Mutations in a nanobody modelled against glycerate kinase

Target, glycerate kinase (possibly a single domain): MFDDVMKKIADFLENTPKDIYEFSIWLEDTLVDDYDAMAAEQPRATYLLGQEVPDICASAEPGMKAEEVAEFKRQLKVEYDKALLFVV

Starting nanobody: QVQLVESGGGLVQPGGSLRLSCAASGFTFSIAHMYWVRQAPGKGPEWLSHMRSRTGRIKYTDSVKGRFTISRDNAKNTLYLQMNSLKPDDTAVYYCVAYDTRGDPAYYWGQGTQVTVSS

In silico complex, binder last:
């Protein structure tokens, strides 16, 4: 569970679709619905993702401008990199 | 089967108020992302507001900010749109829309309810 989620985040950061809205919905839902399964694998890394990433995702709207997409990606990258530091 | 049934539309004078309801069935309402969309005759759809199911975060398009309020009651499987300070430009068919990522991701649309703002 945790590894699959991190892989999907990494793939998104590398190959970002033009419209990020549906990815933002999926990631928010996953971090809430699957939190316990992820935390069972990686307690601290999952906790760190859960602090900021749902709100980052919830800020996304359909048809965001390129600069808004870039800022979304920057914030997500920060939280992704933080979580990776605490993988056990 | 997914059903969304809007109600509460009608004729109202400029400056007036209306409250739309959307009764939902056939899916887990509490986990669905919910939207209000309107379409005026001969125009494309305008996505007015959405409410994210998990965070509860709400967004409005600029044309309705401060006048319209989206809310949901998960116990009643009902979405609401409170519309205040109505203008003739708000005349449209209003649709309730749901998006659920957990099964087969798709947007589900209601049949719409007519709102007419006229003197």
């Amino acid at each position: 569970m945790f590894d699959d989620v991190m892989k999907k985040i990494a793939d998104f950061l590398e190959n970002t679709p033009k419209d990020i809205y549906e990815f933002s919905i999926w990631l928010e839902d996953t971090l809430v619905d699957d939190y316990d399964a992820m935390a069972a694998e990686q307690p601290r890394a999952t906790y760190l993702l859960g602090q900021e990433v749902p709100d980052i995702c919830a800020s996304a709207e359909p048809g965001m401008k390129a600069e808004e997409v870039a800022e979304f990606k920057r914030q997500l990258k920060v939280e992704y990199d933080k979580a990776l530091l605490f993988v056990v | 089967q997914v059903q969304l049934v809007e109600s509460g539309g009608g004729l109202v004078q400029p400056g007036g108020s209306l409250r739309l309801s959307c009764a939902a069935s056939g899916f887990t309402f509490s986990i669905a992302h919910m939207y209000w969309v309107r379409q005026a005759p001969g125009k494309g759809p305008e996505w007015l507001s959405h409410m994210r199911s998990r965070t509860g975060r709400i967004k409005y398009t600029d044309s309705v900010k401060g006048r319209f309020t989206i809310s949901r009651d998960n116990a009643k499987n009902t979405l609401y749109l409170q519309m205040n300070s109505l203008k003739p430009d708000d005349t449209a068919v209003y649709y309730c829309v749901a998006y659920d990522t957990r099964g087969d991701p798709a947007y589900y649309w209601g049949q719409g309810t007519q709102v007419t703002v006229s003197s």

The site comprises an acidic helical stretch from target Tyr21 to Asp34, another helical stretch from Pro54 to Ser59, and the loop from Ala60 to Pro62. Nanobody numbering is sequential, and all mutations are in the nanobody. Structures and binding effects alike are computed, not measured. The template is the best design so far.

1. Serine goes in place of Arg57 (CDR2), which rests on target Ala58 and Ser59, and asparagine in place of Tyr107 (CDR3), which grazes target Tyr21 and Glu22. Swapped into the template, the pair impairs predicted binding. No reliable complex emerges, and the two effects cannot be separated.

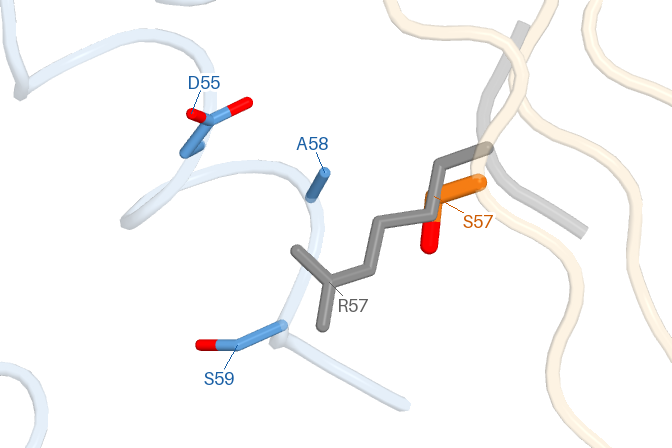
Serine in place of Arg57 near target Asp55, Ala58 and Ser59, with the old side chain gray, the new one orange and target residues blue. Throughout, dashed lines are the polar contacts of just the one model drawn; some don't hold up in repeat predictions, and the text doesn't count them.

2. Lysine goes in place of Ser53 (CDR2), which brushes target Asp29, and glycine in place of Arg57, which lies on Ala58 and Ser59. Predicted binding worsens sharply. The binding mode is uncertain, but lysine may crowd a tight spot, or glycine may loosen the loop.

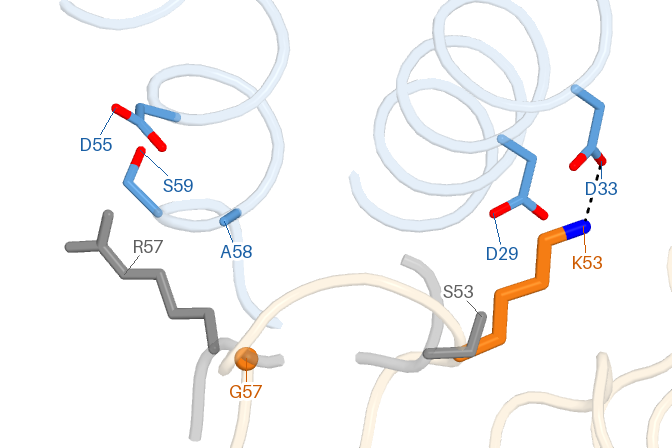
Lysine in place of Ser53 and glycine in place of Arg57, near target Asp29, Asp33, Asp55, Ala58 and Ser59.

3. Leucine goes in place of both Thr101 (CDR3), hydrogen-bonded to target Asp29, and Tyr107, at the edge of Tyr21 and Glu22. Predicted affinity declines steeply from the template, with no dependable placement. Leucine cannot hydrogen-bond to Asp29, which may contribute.

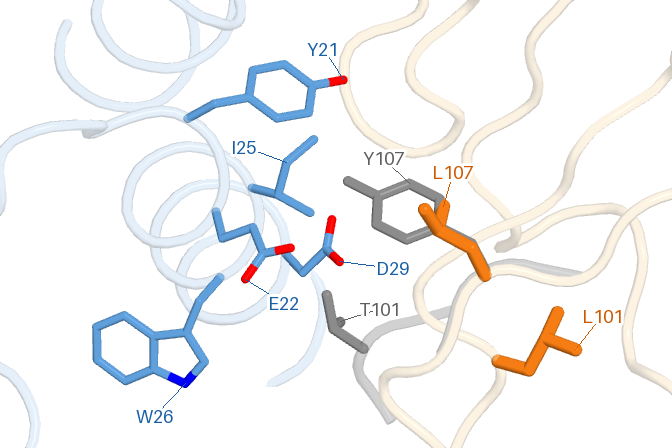
Leucines in place of Thr101 and Tyr107, overlaid on the template's pose near target Tyr21, Glu22, Ile25, Trp26 and Asp29.

4. Arginine goes in place of His33 (CDR1), which touches target Ile25 and hydrogen-bonds to Asp29, and lysine in place of Arg57, over Ala58 and Ser59. The prediction is a much worse binder, without a settled orientation. Added positive charge evidently does not guarantee a fit to this acidic surface.

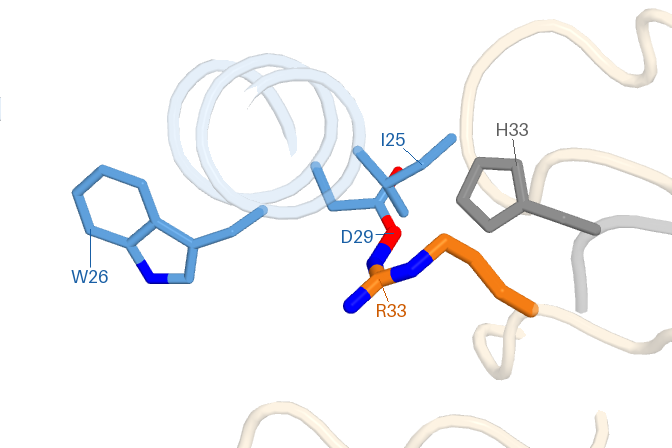
Arginine in place of His33, near target Ile25, Trp26 and Asp29.

5. Isoleucine goes in place of Thr55 (CDR2), which touches target Ala58 and hydrogen-bonds to Glu28 through side chain and backbone. Glutamine goes in place of Arg57, beside Ala58 and Ser59. The mutant is classed as strongly affinity-reducing in the model. Its contacts are unresolved, though losing the hydroxyl that meets Glu28 is a plausible cost.

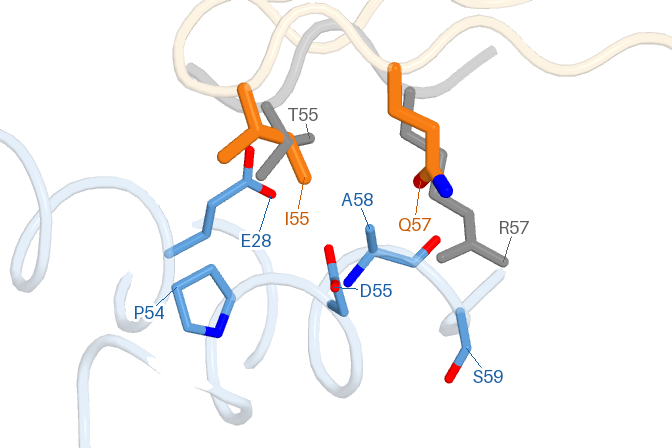
Isoleucine in place of Thr55 and glutamine in place of Arg57, near target Glu28, Pro54, Asp55, Ala58 and Ser59.

6. Threonine goes in place of both the lightly engaged Tyr107 and Arg52 (CDR2). The arginine forms a salt bridge with target Glu28, hydrogen-bonds to Ser24 and the Cys57 backbone, and lies against Ile25 and Ala58. Together the mutations severely impair predicted binding, leaving no credible complex. Threonine is probably too short to link both helices as Arg52 does.

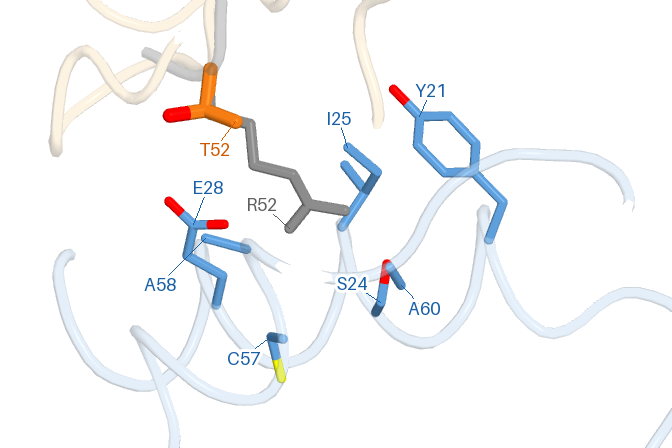
Threonine in place of Arg52, overlaid on the template's pose near target Tyr21, Ser24, Ile25, Glu28, Cys57, Ala58 and Ala60.

7. Alanine goes in place of Thr55, a hydrogen-bond partner of target Glu28, and phenylalanine in place of Tyr99 (CDR3), which leans on target Glu22 and Ile25. Computed binding worsens greatly, and the docking is unreliable. Both Thr55 replacements remove its hydroxyl, suggesting that it matters, but neither is tested alone.

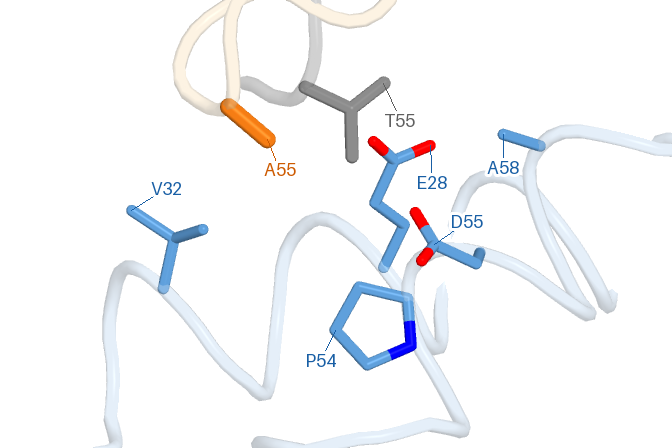
Alanine in place of Thr55, near target Glu28, Val32, Pro54, Asp55 and Ala58.

8. In CDR1, lysine goes in place of Ile31, which has no lasting target contact, and isoleucine in place of Tyr35, which touches and hydrogen-bonds to target Tyr21. Predicted affinity improves over the template, and both mutations carry forward. Lys31 makes no stable contact, while Ile35 touches Tyr21 without the hydrogen bond. Nanobody Trp47 now meets target Pro62 and Arg52 bonds to the Ala60 backbone, although Arg57 leaves Ser59. A smaller residue at 35 may let the nanobody settle differently, or Lys31 may attract the acidic target from afar.

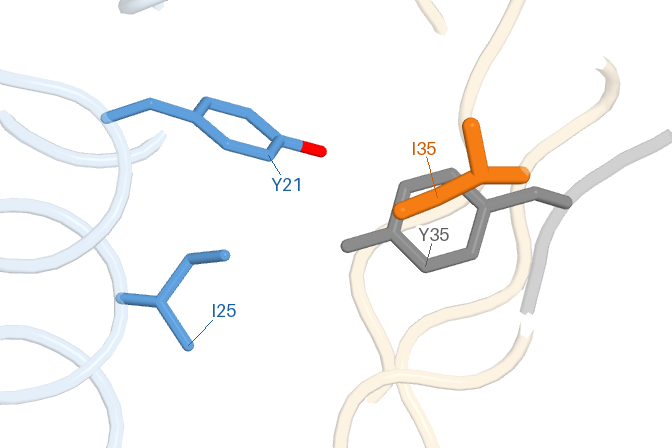
Isoleucine in place of Tyr35, near target Tyr21 and Ile25.

9. Leucine goes in place of Tyr107, which in this template touches and hydrogen-bonds to target Glu22. The prediction is a worse binder. Leu107 holds no steady contact, and nanobody Lys59 stops resting on target Ser59, though Trp47 gains a bond to the Pro62 backbone. This single mutation suggests that position 107 benefits from a ring able to donate a hydrogen bond.

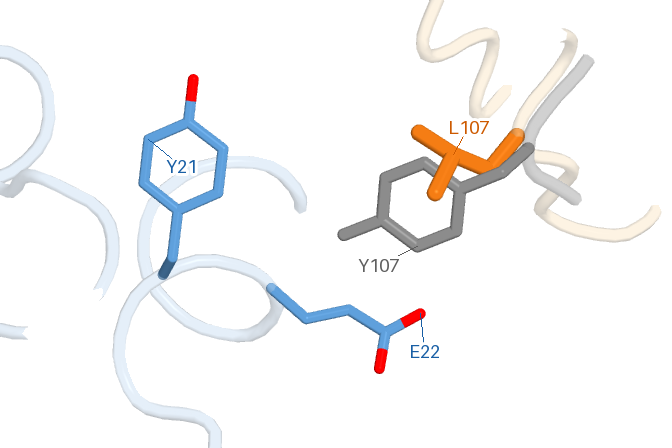
Leucine in place of Tyr107, near target Tyr21 and Glu22.

10. Tryptophan goes in place of Arg52, which pairs with target Glu28 and hydrogen-bonds to Ser24 and the backbones of Cys57 and Ala60. The model classes this mutant as strongly affinity-reducing and cannot place it reliably. Bulk apparently cannot substitute for arginine's charge and multiple hydrogen-bond donors.

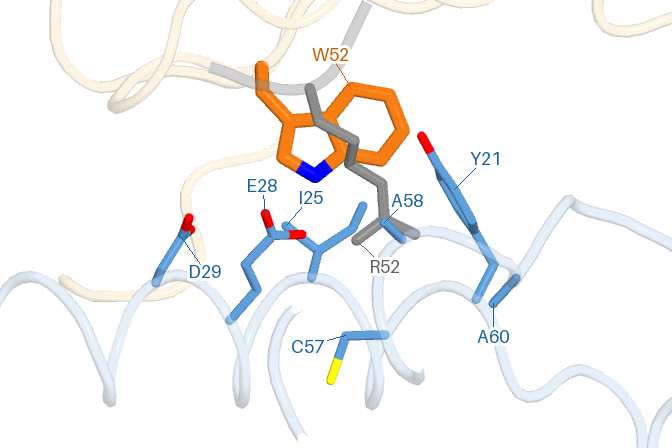
Tryptophan in place of Arg52, near target Tyr21, Ile25, Glu28, Asp29, Cys57, Ala58 and Ala60.

11. Tyrosine goes in place of Arg57, now touching target Ala58 and salt-bridged to Asp55, and glycine in place of Arg102 (CDR3), salt-bridged to target Asp33. Introduced into the template, they impair predicted binding. Tyr57 lies on Ala58 and Ser59, Gly102 has no steady partner, and nanobody Thr101 loses Ile25. Either lost salt bridge could be responsible.

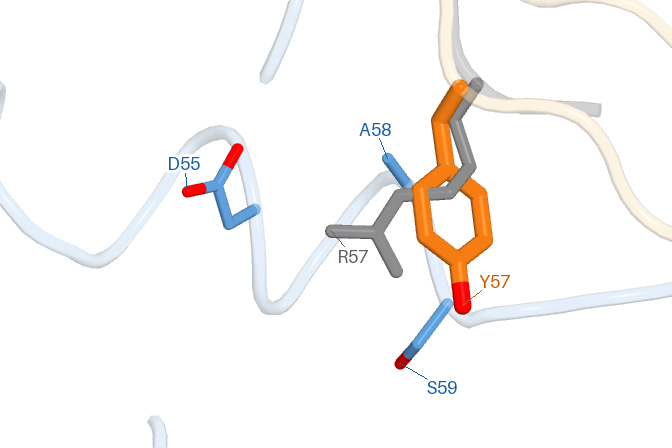
Tyrosine in place of Arg57, near target Asp55, Ala58 and Ser59.

12. Serine goes in place of Thr101, which touches target Ile25 and bonds to Asp29, and tryptophan in place of Tyr107, bonded to Glu22. Predicted binding improves, and this mutant becomes the template. Ser101 keeps the Asp29 bond and touches Ile25 and Trp26, while Trp107 keeps the Glu22 bond and also covers Tyr21. Nanobody His33 shifts from Asp29 to Tyr21, and Arg52 adds a bond to the Ser24 backbone. The pair probably helps by broadening the packing while preserving both hydrogen bonds.

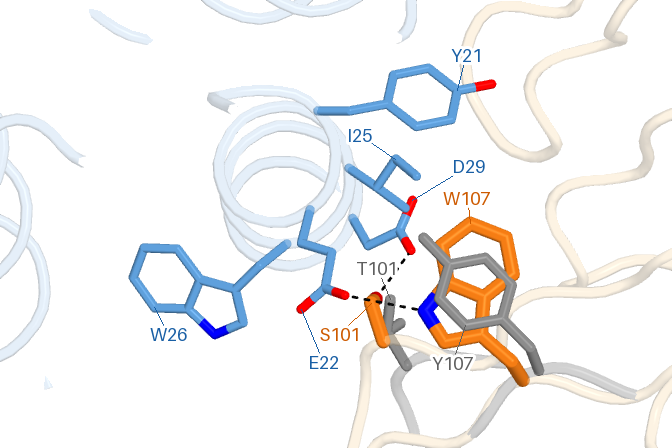
Serine in place of Thr101 and tryptophan in place of Tyr107, near target Tyr21, Glu22, Ile25, Trp26 and Asp29.

13. Arginine goes in place of Ser101, nestled by target Ile25, Trp26 and Asp29, and tyrosine in place of Trp107, on Tyr21 and Glu22. Predicted affinity falls far below the template's, with no trustworthy complex. Since earlier templates accommodate Tyr107, the likelier cause is that arginine, perhaps like leucine before it, is too large for position 101.

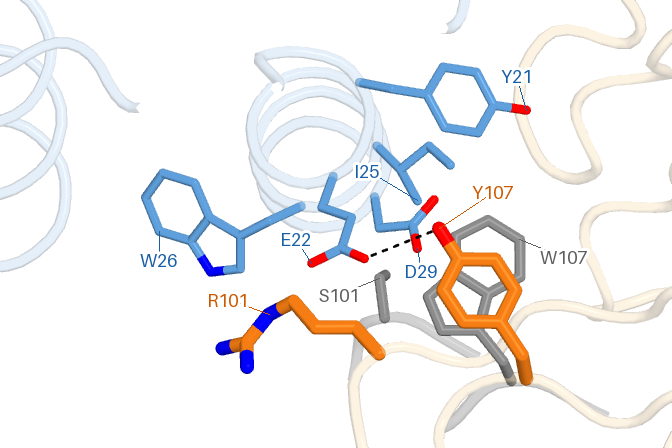
Arginine in place of Ser101 and tyrosine in place of Trp107, near target Tyr21, Glu22, Ile25, Trp26 and Asp29.

14. Glutamate goes in place of Ile35, which now only skims target Tyr21. The prediction is a better binder, and it becomes the template. Glu35 sits against Tyr21 and hydrogen-bonds to it. Nanobody Arg52 gains packing on Ile25 and the Arg54 backbone bonds to Glu28, while Arg52 and Arg57 lose bonds to the Ala60 and Asp55 backbones, respectively. Glutamate probably restores a polar contact without the original tyrosine's bulk, despite the target's negative charge.

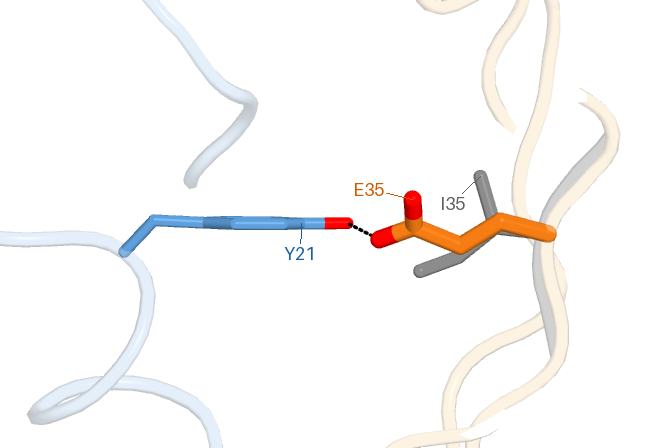
Glutamate in place of Ile35, near target Tyr21.

15. Tyrosine goes in place of Arg57, which here touches only target Ala58. The mutant is classed as about affinity-neutral in the model, and the template stays. Tyr57 keeps the Ala58 contact, while nanobody Arg102 loses its packing on target Thr30. This hints that losing Arg102 drives the decline in mutant 11, although Arg57 has a salt bridge to lose in that template.

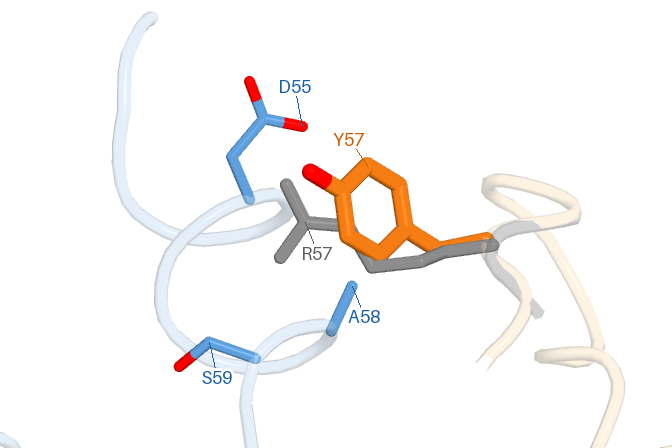
Tyrosine in place of Arg57, near target Asp55, Ala58 and Ser59.

16. Serine goes in place of Arg52, which ties together target Ser24, Glu28 and Cys57. Histidine goes in place of Lys59 (CDR2), which bonds to the target Ser59 backbone and forms a salt bridge with Glu61. These mutations greatly impair predicted binding and leave the orientation undetermined. The result fits the other Arg52 replacements, but the share due to Lys59 is unknown.

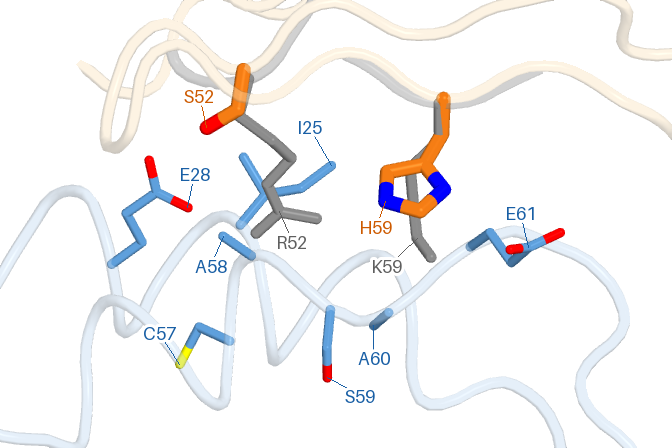
Serine in place of Arg52 and histidine in place of Lys59, overlaid on the template's pose near target Ile25, Glu28, Cys57, Ala58, Ser59, Ala60 and Glu61.

The best design is mutant 14, which carries Lys31, Glu35, Ser101 and Trp107. It is predicted to bind far better than the start, with a confidently modelled interface.

Final nanobody: QVQLVESGGGLVQPGGSLRLSCAASGFTFSKAHMEWVRQAPGKGPEWLSHMRSRTGRIKYTDSVKGRFTISRDNAKNTLYLQMNSLKPDDTAVYYCVAYDSRGDPAWYWGQGTQVTVSS

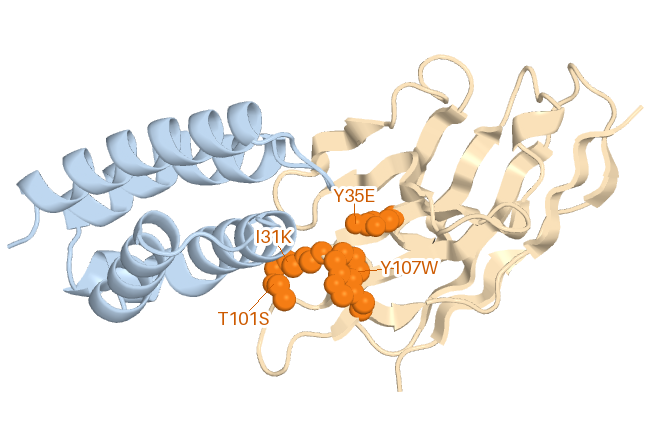
The final complex, with the target pale blue, the nanobody pale orange and side chains that differ from the start as orange spheres.

The predictions favor an arginine at nanobody position 52 that spans both target helices, supported by the Thr55 hydroxyl at Glu28. Positive side chains meet the target's other carboxylates: Arg54 at Asp29 and Asp33, Arg102 at Asp34, and Lys59 at Glu61. Around target Tyr21, the model prefers glutamate at 35, flanked by His33 and His50, and a hydrogen-bonding aromatic at 107, with tryptophan also reaching Glu22. Tyr99 covers Ile25, and position 101 appears to need a small hydroxyl side chain for Asp29. Position 57 accepts arginine or tyrosine in the final design.

The predictions argue against replacing Arg52 or putting leucine at 107. On weaker evidence from paired mutations, they also disfavor removing the Thr55 hydroxyl or the Arg102 charge, enlarging residue 101, and placing long cations at 33 or 53 merely because the target is acidic.